# Mutational analysis of a minibinder against Alicyclobacillus shikimate kinase

The target is shikimate kinase from Alicyclobacillus, an enzyme that phosphorylates shikimate on the route to aromatic amino acids. The site comprises helices and loops that mix hydrophobic side chains, exposed backbone and arginines.

Target sequence: MQRLALIGFMASGKSTVGEVVATRLDVPFVDLDRYVETKTGMTIPDIFVTLGEQRFRAIESEALRAIGRDMQCVVLATGGGAIVHPANRELLKASFTTVYLRAKPETILDRLKNAATQRPLLQVGGDPVQRVRDLLMQRQSWYEDVASWIVDVDHGSVEEIAQSVIETAIGE

Starting binder, 71 residues: RELTDAEYRQAFDDAEYEPDLPEKTFLVALRFTDGDEVYNALIEAPFDYFREGQEAKLLALAREAYEEARQ

Predicted complex (target, then binder):
Amino acid sequence: MQRLALIGFMASGKSTVGEVVATRLDVPFVDLDRYVETKTGMTIPDIFVTLGEQRFRAIESEALRAIGRDMQCVVLATGGGAIVHPANRELLKASFTTVYLRAKPETILDRLKNAATQRPLLQVGGDPVQRVRDLLMQRQSWYEDVASWIVDVDHGSVEEIAQSVIETAIGE
Amino acid sequence: RELTDAEYRQAFDDAEYEPDLPEKTFLVALRFTDGDEVYNALIEAPFDYFREGQEAKLLALAREAYEEARQ
Repeated sequence: MQRLALIGFMASGKSTVGEVVATRLDVPFVDLDRYVETKTGMTIPDIFVTLGEQRFRAIESEALRAIGRDMQCVVLATGGGAIVHPANRELLKASFTTVYLRAKPETILDRLKNAATQRPLLQVGGDPVQRVRDLLMQRQSWYEDVASWIVDVDHGSVEEIAQSVIETAIGE
Repeated sequence: RELTDAEYRQAFDDAEYEPDLPEKTFLVALRFTDGDEVYNALIEAPFDYFREGQEAKLLALAREAYEEARQ
């Protein structure tokens, strides 16, 4: 049996698709960010602003390592920034079969905004639409390098995407 | 309708976050429910707004996002 990790940017469907995949495979589903919050008693933003990025990444790596050690069968969804940290990339490659849920920036933005309420985005200090594009561009090669498999998620239902993940990563 | 502070807090508790470290901000995907209506908003919130004592600033951002999304 194997440990399956879903990676991808926010709104790519990691948790939604991951829950369906876990149900179909009859294995636990774990959201790495929620796991970290439970273990620390702190929200993700609180960890960043109180302890800083380096400490957050160390906690994240410790959690990822514990899941890889303690769970023989699992579907794991990581946060979109997990692959930024080199140690996490190595842990994912060593201990998980990793599927990148790949979405175009437009798909991500459509999912983050009500289509009927296309404007405006309220912001302080920046342009959130442009930040989505920039962050996705910065991370794309890391997602693709870490992934054992890539599943495009721009089309199809959650159920169809979950089936594609299973056929691709688990298949014959 | 107007949402309560508790409803805005819940939106942040349920939100997806992506840190933007050079900018020292989070991209925050908020989801608001008003009866049968669902409104999605993407905001960019400075790290400092999540520090103790800054909640009023954070909730003000959410309130503005909600009002814009439902228009």

All structures and outcomes here are computed, and the verdicts on binding express predicted interface quality, untested by experiment.

The starting binder engages through three strands and neighbouring loops. In strand 1, its Glu18 pairs with target Arg139. In strand 2, its Phe26 lies against target Pro45 and Phe48, and in strand 3 its Leu42 meets target Leu112 and Pro128. Each mutant is built on, and compared with, the best design so far, termed the baseline.

## p.Ala41Leu and p.Tyr49Asn

For the p.Ala41Leu, p.Tyr49Asn mutant, binding is expected to be weaker than the baseline's. Binder position 41, in strand 3, only grazes target Leu112 as either alanine or leucine, so the added bulk finds no new partner. Loop position 49 has no persistent target contact in either form, while binder Leu27 gains contact with target Met10. These contacts do not explain the decline. Neither mutation is kept.

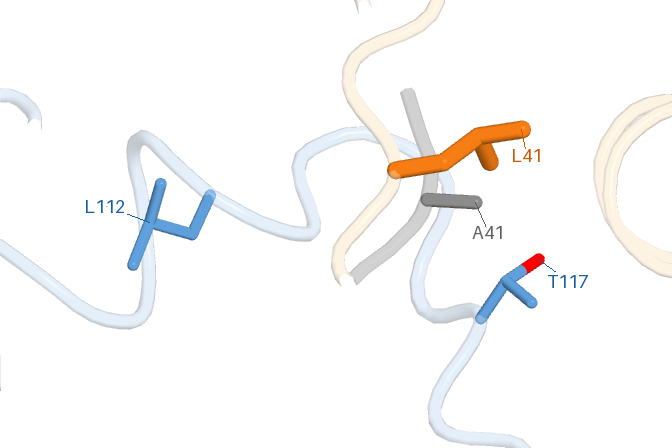
Binder p.Ala41Leu, with the old side chain in gray, the new one in orange, and target Leu112 and Thr117 in blue. In every panel, a dashed line is a polar contact in that particular model; the text follows the consensus of the predictions, so the two can differ.

## p.Tyr39Leu

The predicted binding of the p.Tyr39Leu mutant parallels that of the baseline. Both side chains at this strand 3 position merely brush target Asn114, which suggests that the ring and hydroxyl contribute little. Elsewhere, binder Glu44 gains contact with target Arg131, and binder Phe50 loses target Val49. The baseline retains Tyr39.

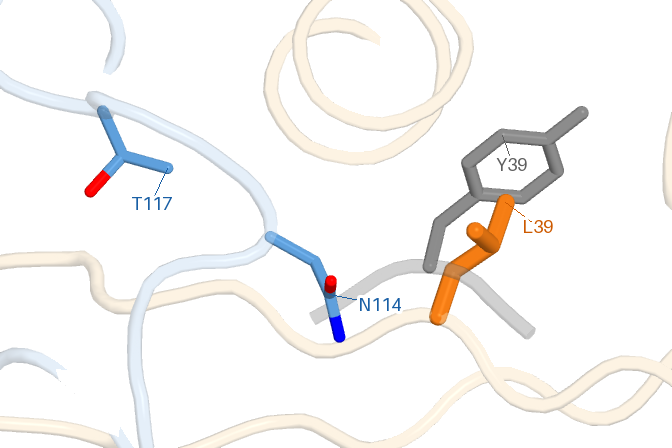
Binder p.Tyr39Leu with target Asn114 and Thr117.

## p.Tyr17Met, p.Glu18Tyr and p.Glu64Met

Against the baseline, the p.Tyr17Met, p.Glu18Tyr, p.Glu64Met mutant loses on predicted affinity. In strand 1, binder Glu18 forms a salt bridge with target Arg139 and hydrogen bonds to the backbone of target Met10 and Gly80. Tyrosine extends the packing to target Gly81 and Leu135, but forfeits both backbone bonds and offers Arg139 a hydrogen bond without a complementary charge.

Binder Met17 rests on target Pro45 as Tyr17 does, and Met64 in helix 2 adds only a glancing contact with target Leu122. Other packing is gained, although binder Arg51 loses its bond to the backbone of target Val49. Removal of the Glu18 carboxylate is a plausible cause, but is not tested alone. All three mutations are discarded.

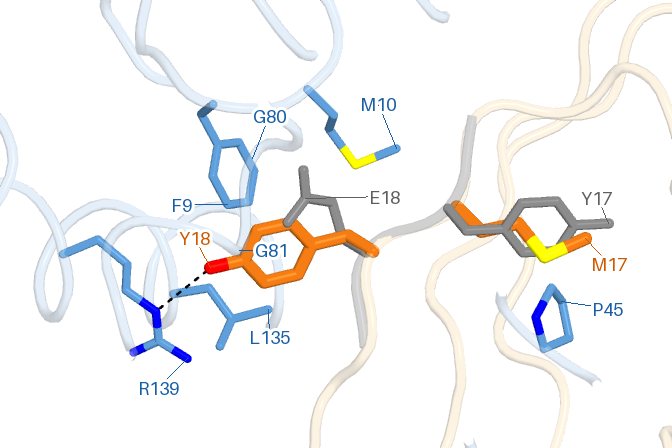
Binder p.Glu18Tyr and p.Tyr17Met with target Phe9, Met10, Pro45, Gly80, Gly81, Leu135 and Arg139.

## p.Asp20Thr

Here p.Asp20Thr is examined, and it enhances predicted binding. In the loop after strand 1, binder Asp20 forms a salt bridge with target Arg131 and touches target Leu135, whereas threonine simply lies against Arg131. Binder Glu23 now also reaches that arginine. Binder Glu18 gains packing against target Arg139 and exchanges its backbone hydrogen bond with target Met10 for one with Gly81, while binder Phe50 loses target Val49.

The Asp20 salt bridge is thus dispensable in the model. A small neutral residue may let this acid-rich segment settle more favorably. The mutation enters the baseline.

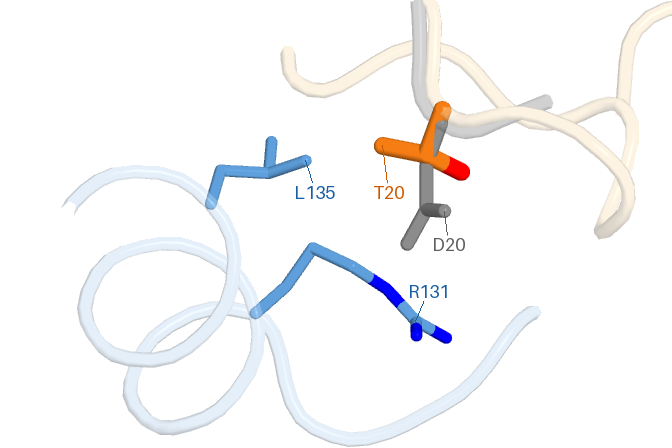
Binder p.Asp20Thr with target Arg131 and Leu135.

## p.Glu16Trp

For p.Glu16Trp, the computed verdict is an impaired binder. In strand 1, Glu16 lies against target Met10 and hydrogen bonds to the backbone of target Ala11. Tryptophan contacts target Ala11 and Leu112 but lacks that bond, and neither it nor binder Leu27 retains packing against Met10. A bulky indole appears to be a poor substitute for a hydrogen-bond acceptor beside exposed backbone. Glu16 stays.

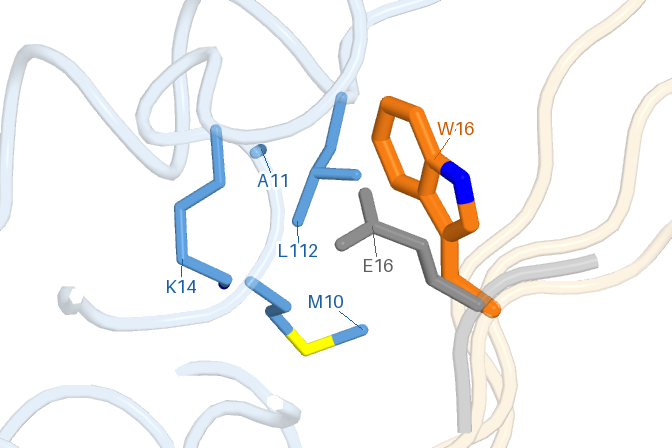
Binder p.Glu16Trp with target Met10, Ala11, Lys14 and Leu112.

## p.Phe50His and p.Leu61Phe

Carrying p.Phe50His and p.Leu61Phe, the binder is impaired in predicted binding relative to the baseline. Loop position 50 still meets target Pro45, though with a more polar ring. In helix 2, Leu61 only skims target Leu122, whereas Phe61 reaches target Val124, which binder Pro46 ceases to contact.

Binder residues 18 to 20 gain contacts without rescuing the mutant. A poorer hydrophobic match at Pro45 or competition for Val124 could be responsible. Neither mutation is retained.

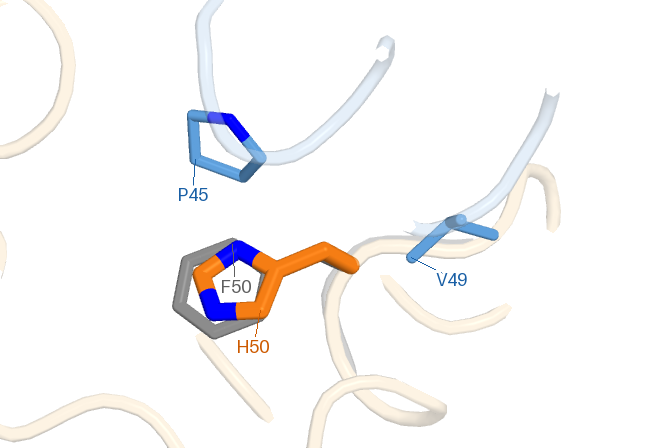
Binder p.Phe50His with target Pro45 and Val49.

## p.Thr20Glu and p.Pro46Val

For the p.Thr20Glu, p.Pro46Val mutant, binding is expected to be far weaker than the baseline's. In the baseline, binder Thr20 contacts target Arg131, and Pro46 in binder strand 3 contacts target Val124. The mutant cannot be placed reliably on the target, so its contacts are unknown. Returning an acid to position 20 or removing the proline's backbone restraint might each be harmful. Both mutations are dropped.

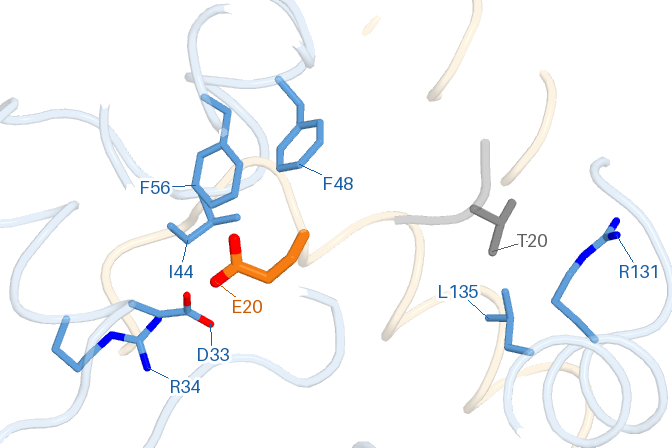
Binder p.Thr20Glu, laid onto the baseline's pose, with target Asp33, Arg34, Ile44, Phe48, Phe56, Arg131 and Leu135.

## p.Phe26Tyr

In modelled binding, the p.Phe26Tyr mutant greatly underperforms the baseline. Binder Phe26, in strand 2, sits against target Pro45 and Phe48, whereas tyrosine makes only marginal contact with target Ile44 and Phe48. Binder Glu18 regains its bond to the backbone of target Met10, but this does not compensate.

The sole chemical difference is a hydroxyl, suggesting that this hydrophobic patch lacks either the room or a hydrogen-bond partner for it. Phe26 is retained.

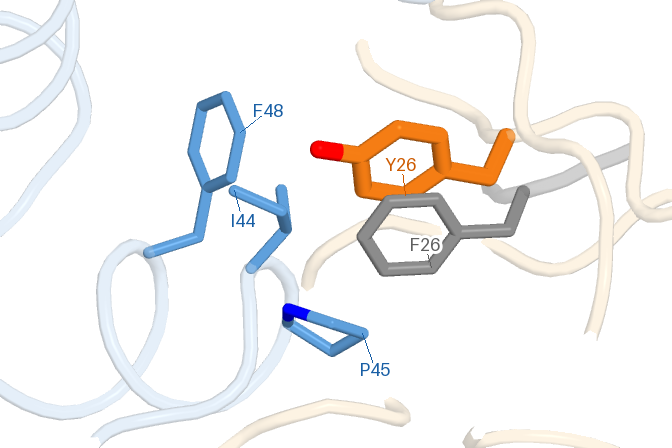
Binder p.Phe26Tyr with target Ile44, Pro45 and Phe48.

## p.Thr25Ser, p.Ala29Gly and p.Ala41Gly

Against the baseline, the p.Thr25Ser, p.Ala29Gly, p.Ala41Gly mutant wins on predicted affinity. In binder strand 2, position 25 gives up a faint contact with target Gly125, and position 29 continues to graze target Met10 and Leu112. In strand 3, Ala41 only brushes target Leu112 and Lys113, whereas Gly41 forms a backbone-to-backbone hydrogen bond with Leu112.

Binder Pro19 also gains target Gly80 and Gly81, and binder Glu18 recovers its bond to target Met10 while losing packing against Arg139. Smaller side chains may let the strands approach more closely, although no single mutation can be credited. All three join the baseline.

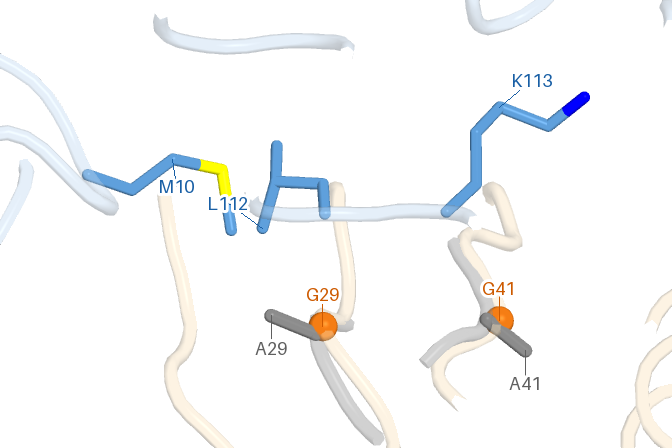
Binder p.Ala41Gly and p.Ala29Gly with target Met10, Leu112 and Lys113.

## p.Glu23Asp, p.Pro46Ile and p.Glu68Gln

Here p.Glu23Asp, p.Pro46Ile and p.Glu68Gln are examined together, and they sharply diminish predicted binding. In the baseline, binder Glu23 in a loop and Glu68 in helix 2 form salt bridges with target Arg131 and Lys113, respectively, and binder Pro46 touches target Val124.

No trustworthy arrangement emerges for the mutant complex. Shortening one acid and neutralizing the other could break both bridges. Replacement of Pro46 again accompanies an uncertain pose, but again alongside other changes. None is carried forward.

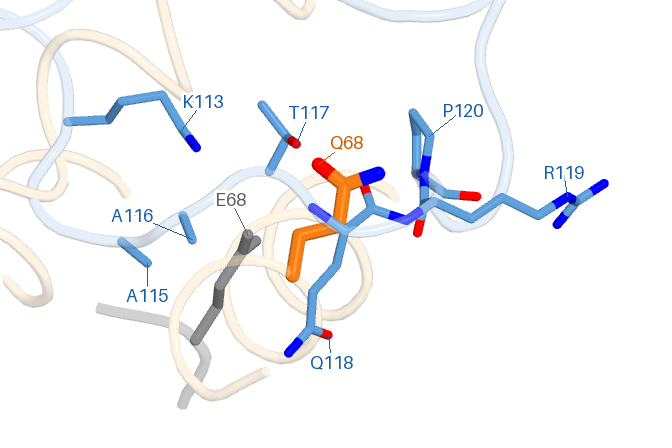
Binder p.Glu68Gln, laid onto the baseline's pose, with target Lys113 and Ala115 through Pro120.

## p.Leu21Met and p.Pro22Glu

For p.Leu21Met with p.Pro22Glu, the computed verdict is an improved binder. In the loop after strand 1, Leu21 lies against the charged target Glu53, whereas Met21 meets the hydrophobic target Val84. Binder position 22 makes no lasting target contact as either residue.

Methionine may benefit from its better-matched partner, or loss of the proline may relax the loop, and this mutant cannot distinguish the two. Both mutations enter the baseline.

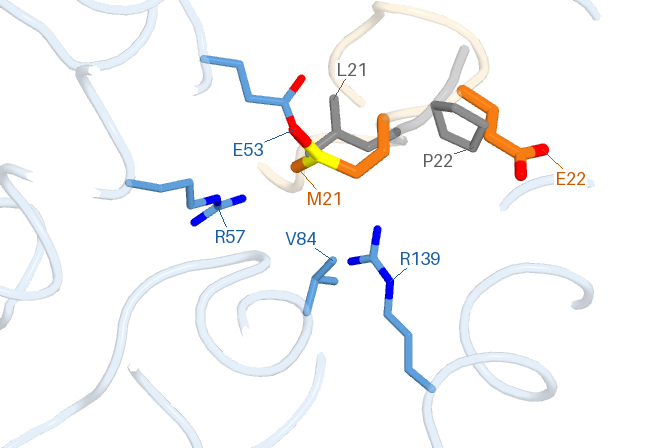
Binder p.Leu21Met and p.Pro22Glu with target Glu53, Arg57, Val84 and Arg139.

## p.Leu27Tyr, p.Leu42Pro and p.Arg51Lys

Carrying p.Leu27Tyr, p.Leu42Pro and p.Arg51Lys, the binder is severely impaired in predicted binding relative to the baseline. Binder Leu27 in strand 2 and Leu42 in strand 3 both contact target Pro128. Neither replacement does, although Tyr27 gains target Leu112. Loop residue Lys51 preserves the arginine's contact with target Val49.

The binder shifts, losing the packing of its Pro19 against target Gly80 and of its Thr20 and Glu23 against target Arg131. Proline, which lacks an amide hydrogen, may distort strand 3, and tyrosine may be too large for its site. The set is rejected.

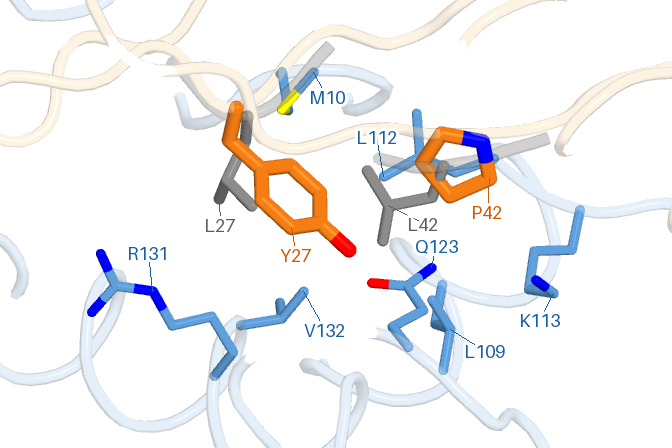
Binder p.Leu27Tyr and p.Leu42Pro with target Met10, Leu109, Leu112, Lys113, Gln123, Arg131 and Val132.

## p.Tyr17Leu

For the p.Tyr17Leu mutant, binding is expected to be on par with the baseline's. Leucine at this strand 1 position rests on target Pro45, as do tyrosine and the earlier methionine. The contact seems to need hydrophobic surface rather than a ring in particular. The baseline keeps Tyr17.

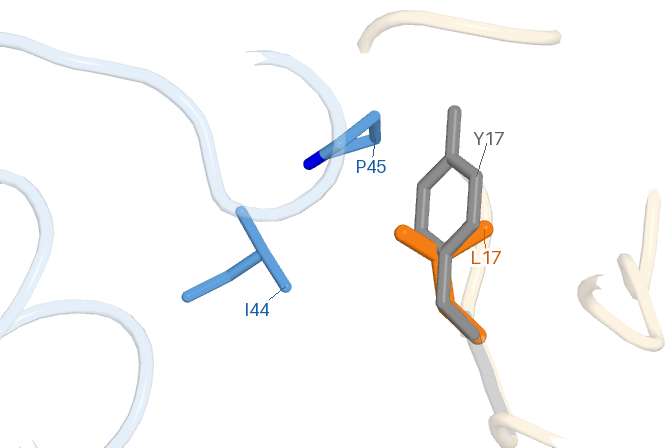
Binder p.Tyr17Leu with target Ile44 and Pro45.

## p.Glu44Val and p.Ala69Gln

The modelled binding of the p.Glu44Val, p.Ala69Gln mutant falls far below that of the baseline. Binder Glu44, in strand 3, touches target Gly125 and forms a salt bridge with target Arg131. Valine contacts target Gly125 and Pro128 but leaves the arginine. In helix 2, binder position 69 moves from target Asn114 to Lys113.

Binder Glu23 also loses its bridge to Arg131, although binder Thr20 gains a hydrogen bond there, and binder Pro19 leaves target Gly80 and Gly81. Loss of both salt bridges is a likely cause, but a contribution from Gln69 cannot be excluded. Neither mutation is kept.

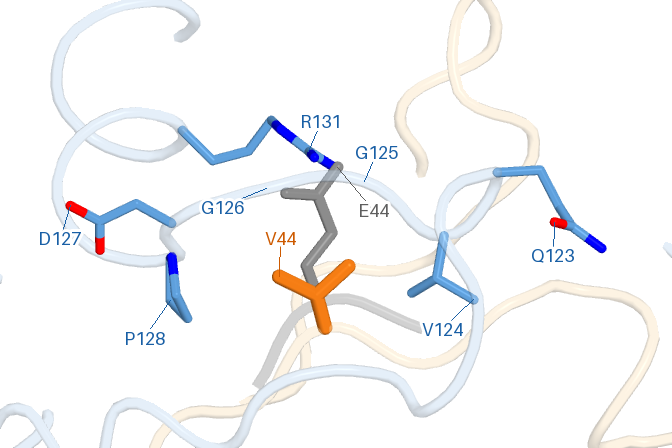
Binder p.Glu44Val with target Gln123 through Pro128 and Arg131.

## p.Glu44Arg and p.Phe50Leu

Against the baseline, the p.Glu44Arg, p.Phe50Leu mutant loses heavily on predicted affinity. Binder Arg44 cannot replace the salt bridge to target Arg131 and only skims target Pro128. Binder loop position 50 moves from target Pro45 to Val49. Binder Pro19, Thr20 and Phe26 lose target Gly81, Arg131 and Ile44, respectively, while binder Met21 and Phe47 gain contacts.

Charge repulsion is a reasonable explanation, though replacement of Phe50 may add to the loss. The baseline is unchanged.

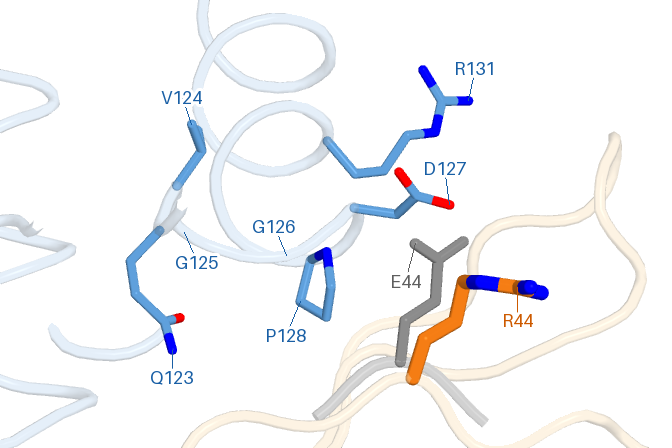
Binder p.Glu44Arg with target Gln123 through Pro128 and Arg131.

## The resulting design

The best design overall carries p.Asp20Thr, p.Leu21Met, p.Pro22Glu, p.Thr25Ser, p.Ala29Gly and p.Ala41Gly. It is predicted to bind far better than the starting binder, with a confidently modelled interface.

Final sequence: RELTDAEYRQAFDDAEYEPTMEEKSFLVGLRFTDGDEVYNGLIEAPFDYFREGQEAKLLALAREAYEEARQ

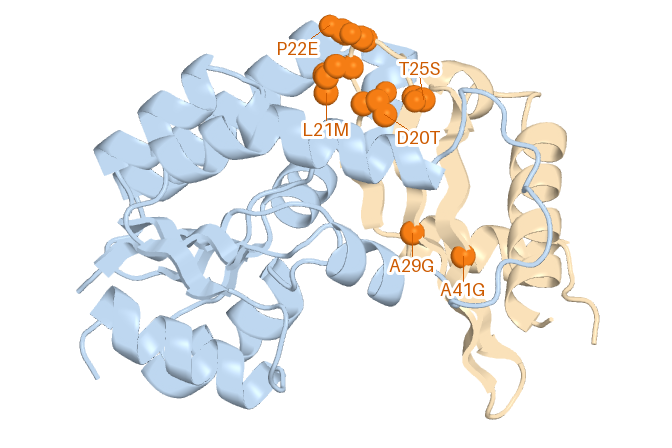
The whole final complex, with the target in pale blue, the binder in pale orange, and side chains that differ from the start as orange spheres.

## What the target wants from a binder

The predictions favor carboxylates at specific binder positions: Glu18 against target Arg139 and nearby backbone, Glu16 at the backbone of target Ala11, and Glu23 and Glu44 around target Arg131. Only Glu16 among these is tested alone. More acid is not always preferred, since threonine outperforms aspartate at binder position 20.

They also favor closely fitted hydrophobic groups, most clearly binder Phe26 on target Ile44, Pro45 and Phe48. Combined mutants support binder Leu27 and Leu42 around target Pro128, and binder Met21, Pro46 and Phe50 on target Val84, Val124 and Pro45, respectively. Small residues at binder positions 25, 29 and 41 are favored as a set, with Gly41 bonding to the backbone of target Leu112. Binder positions 17 and 39 accept either tyrosine or leucine.

The predictions disfavor tyrosine at binder position 26 and tryptophan at 16. With less certainty about individual causes, they also argue against removing the interface carboxylates, enlarging positions 27 or 41, placing proline at 42, and replacing Pro46 or Phe50.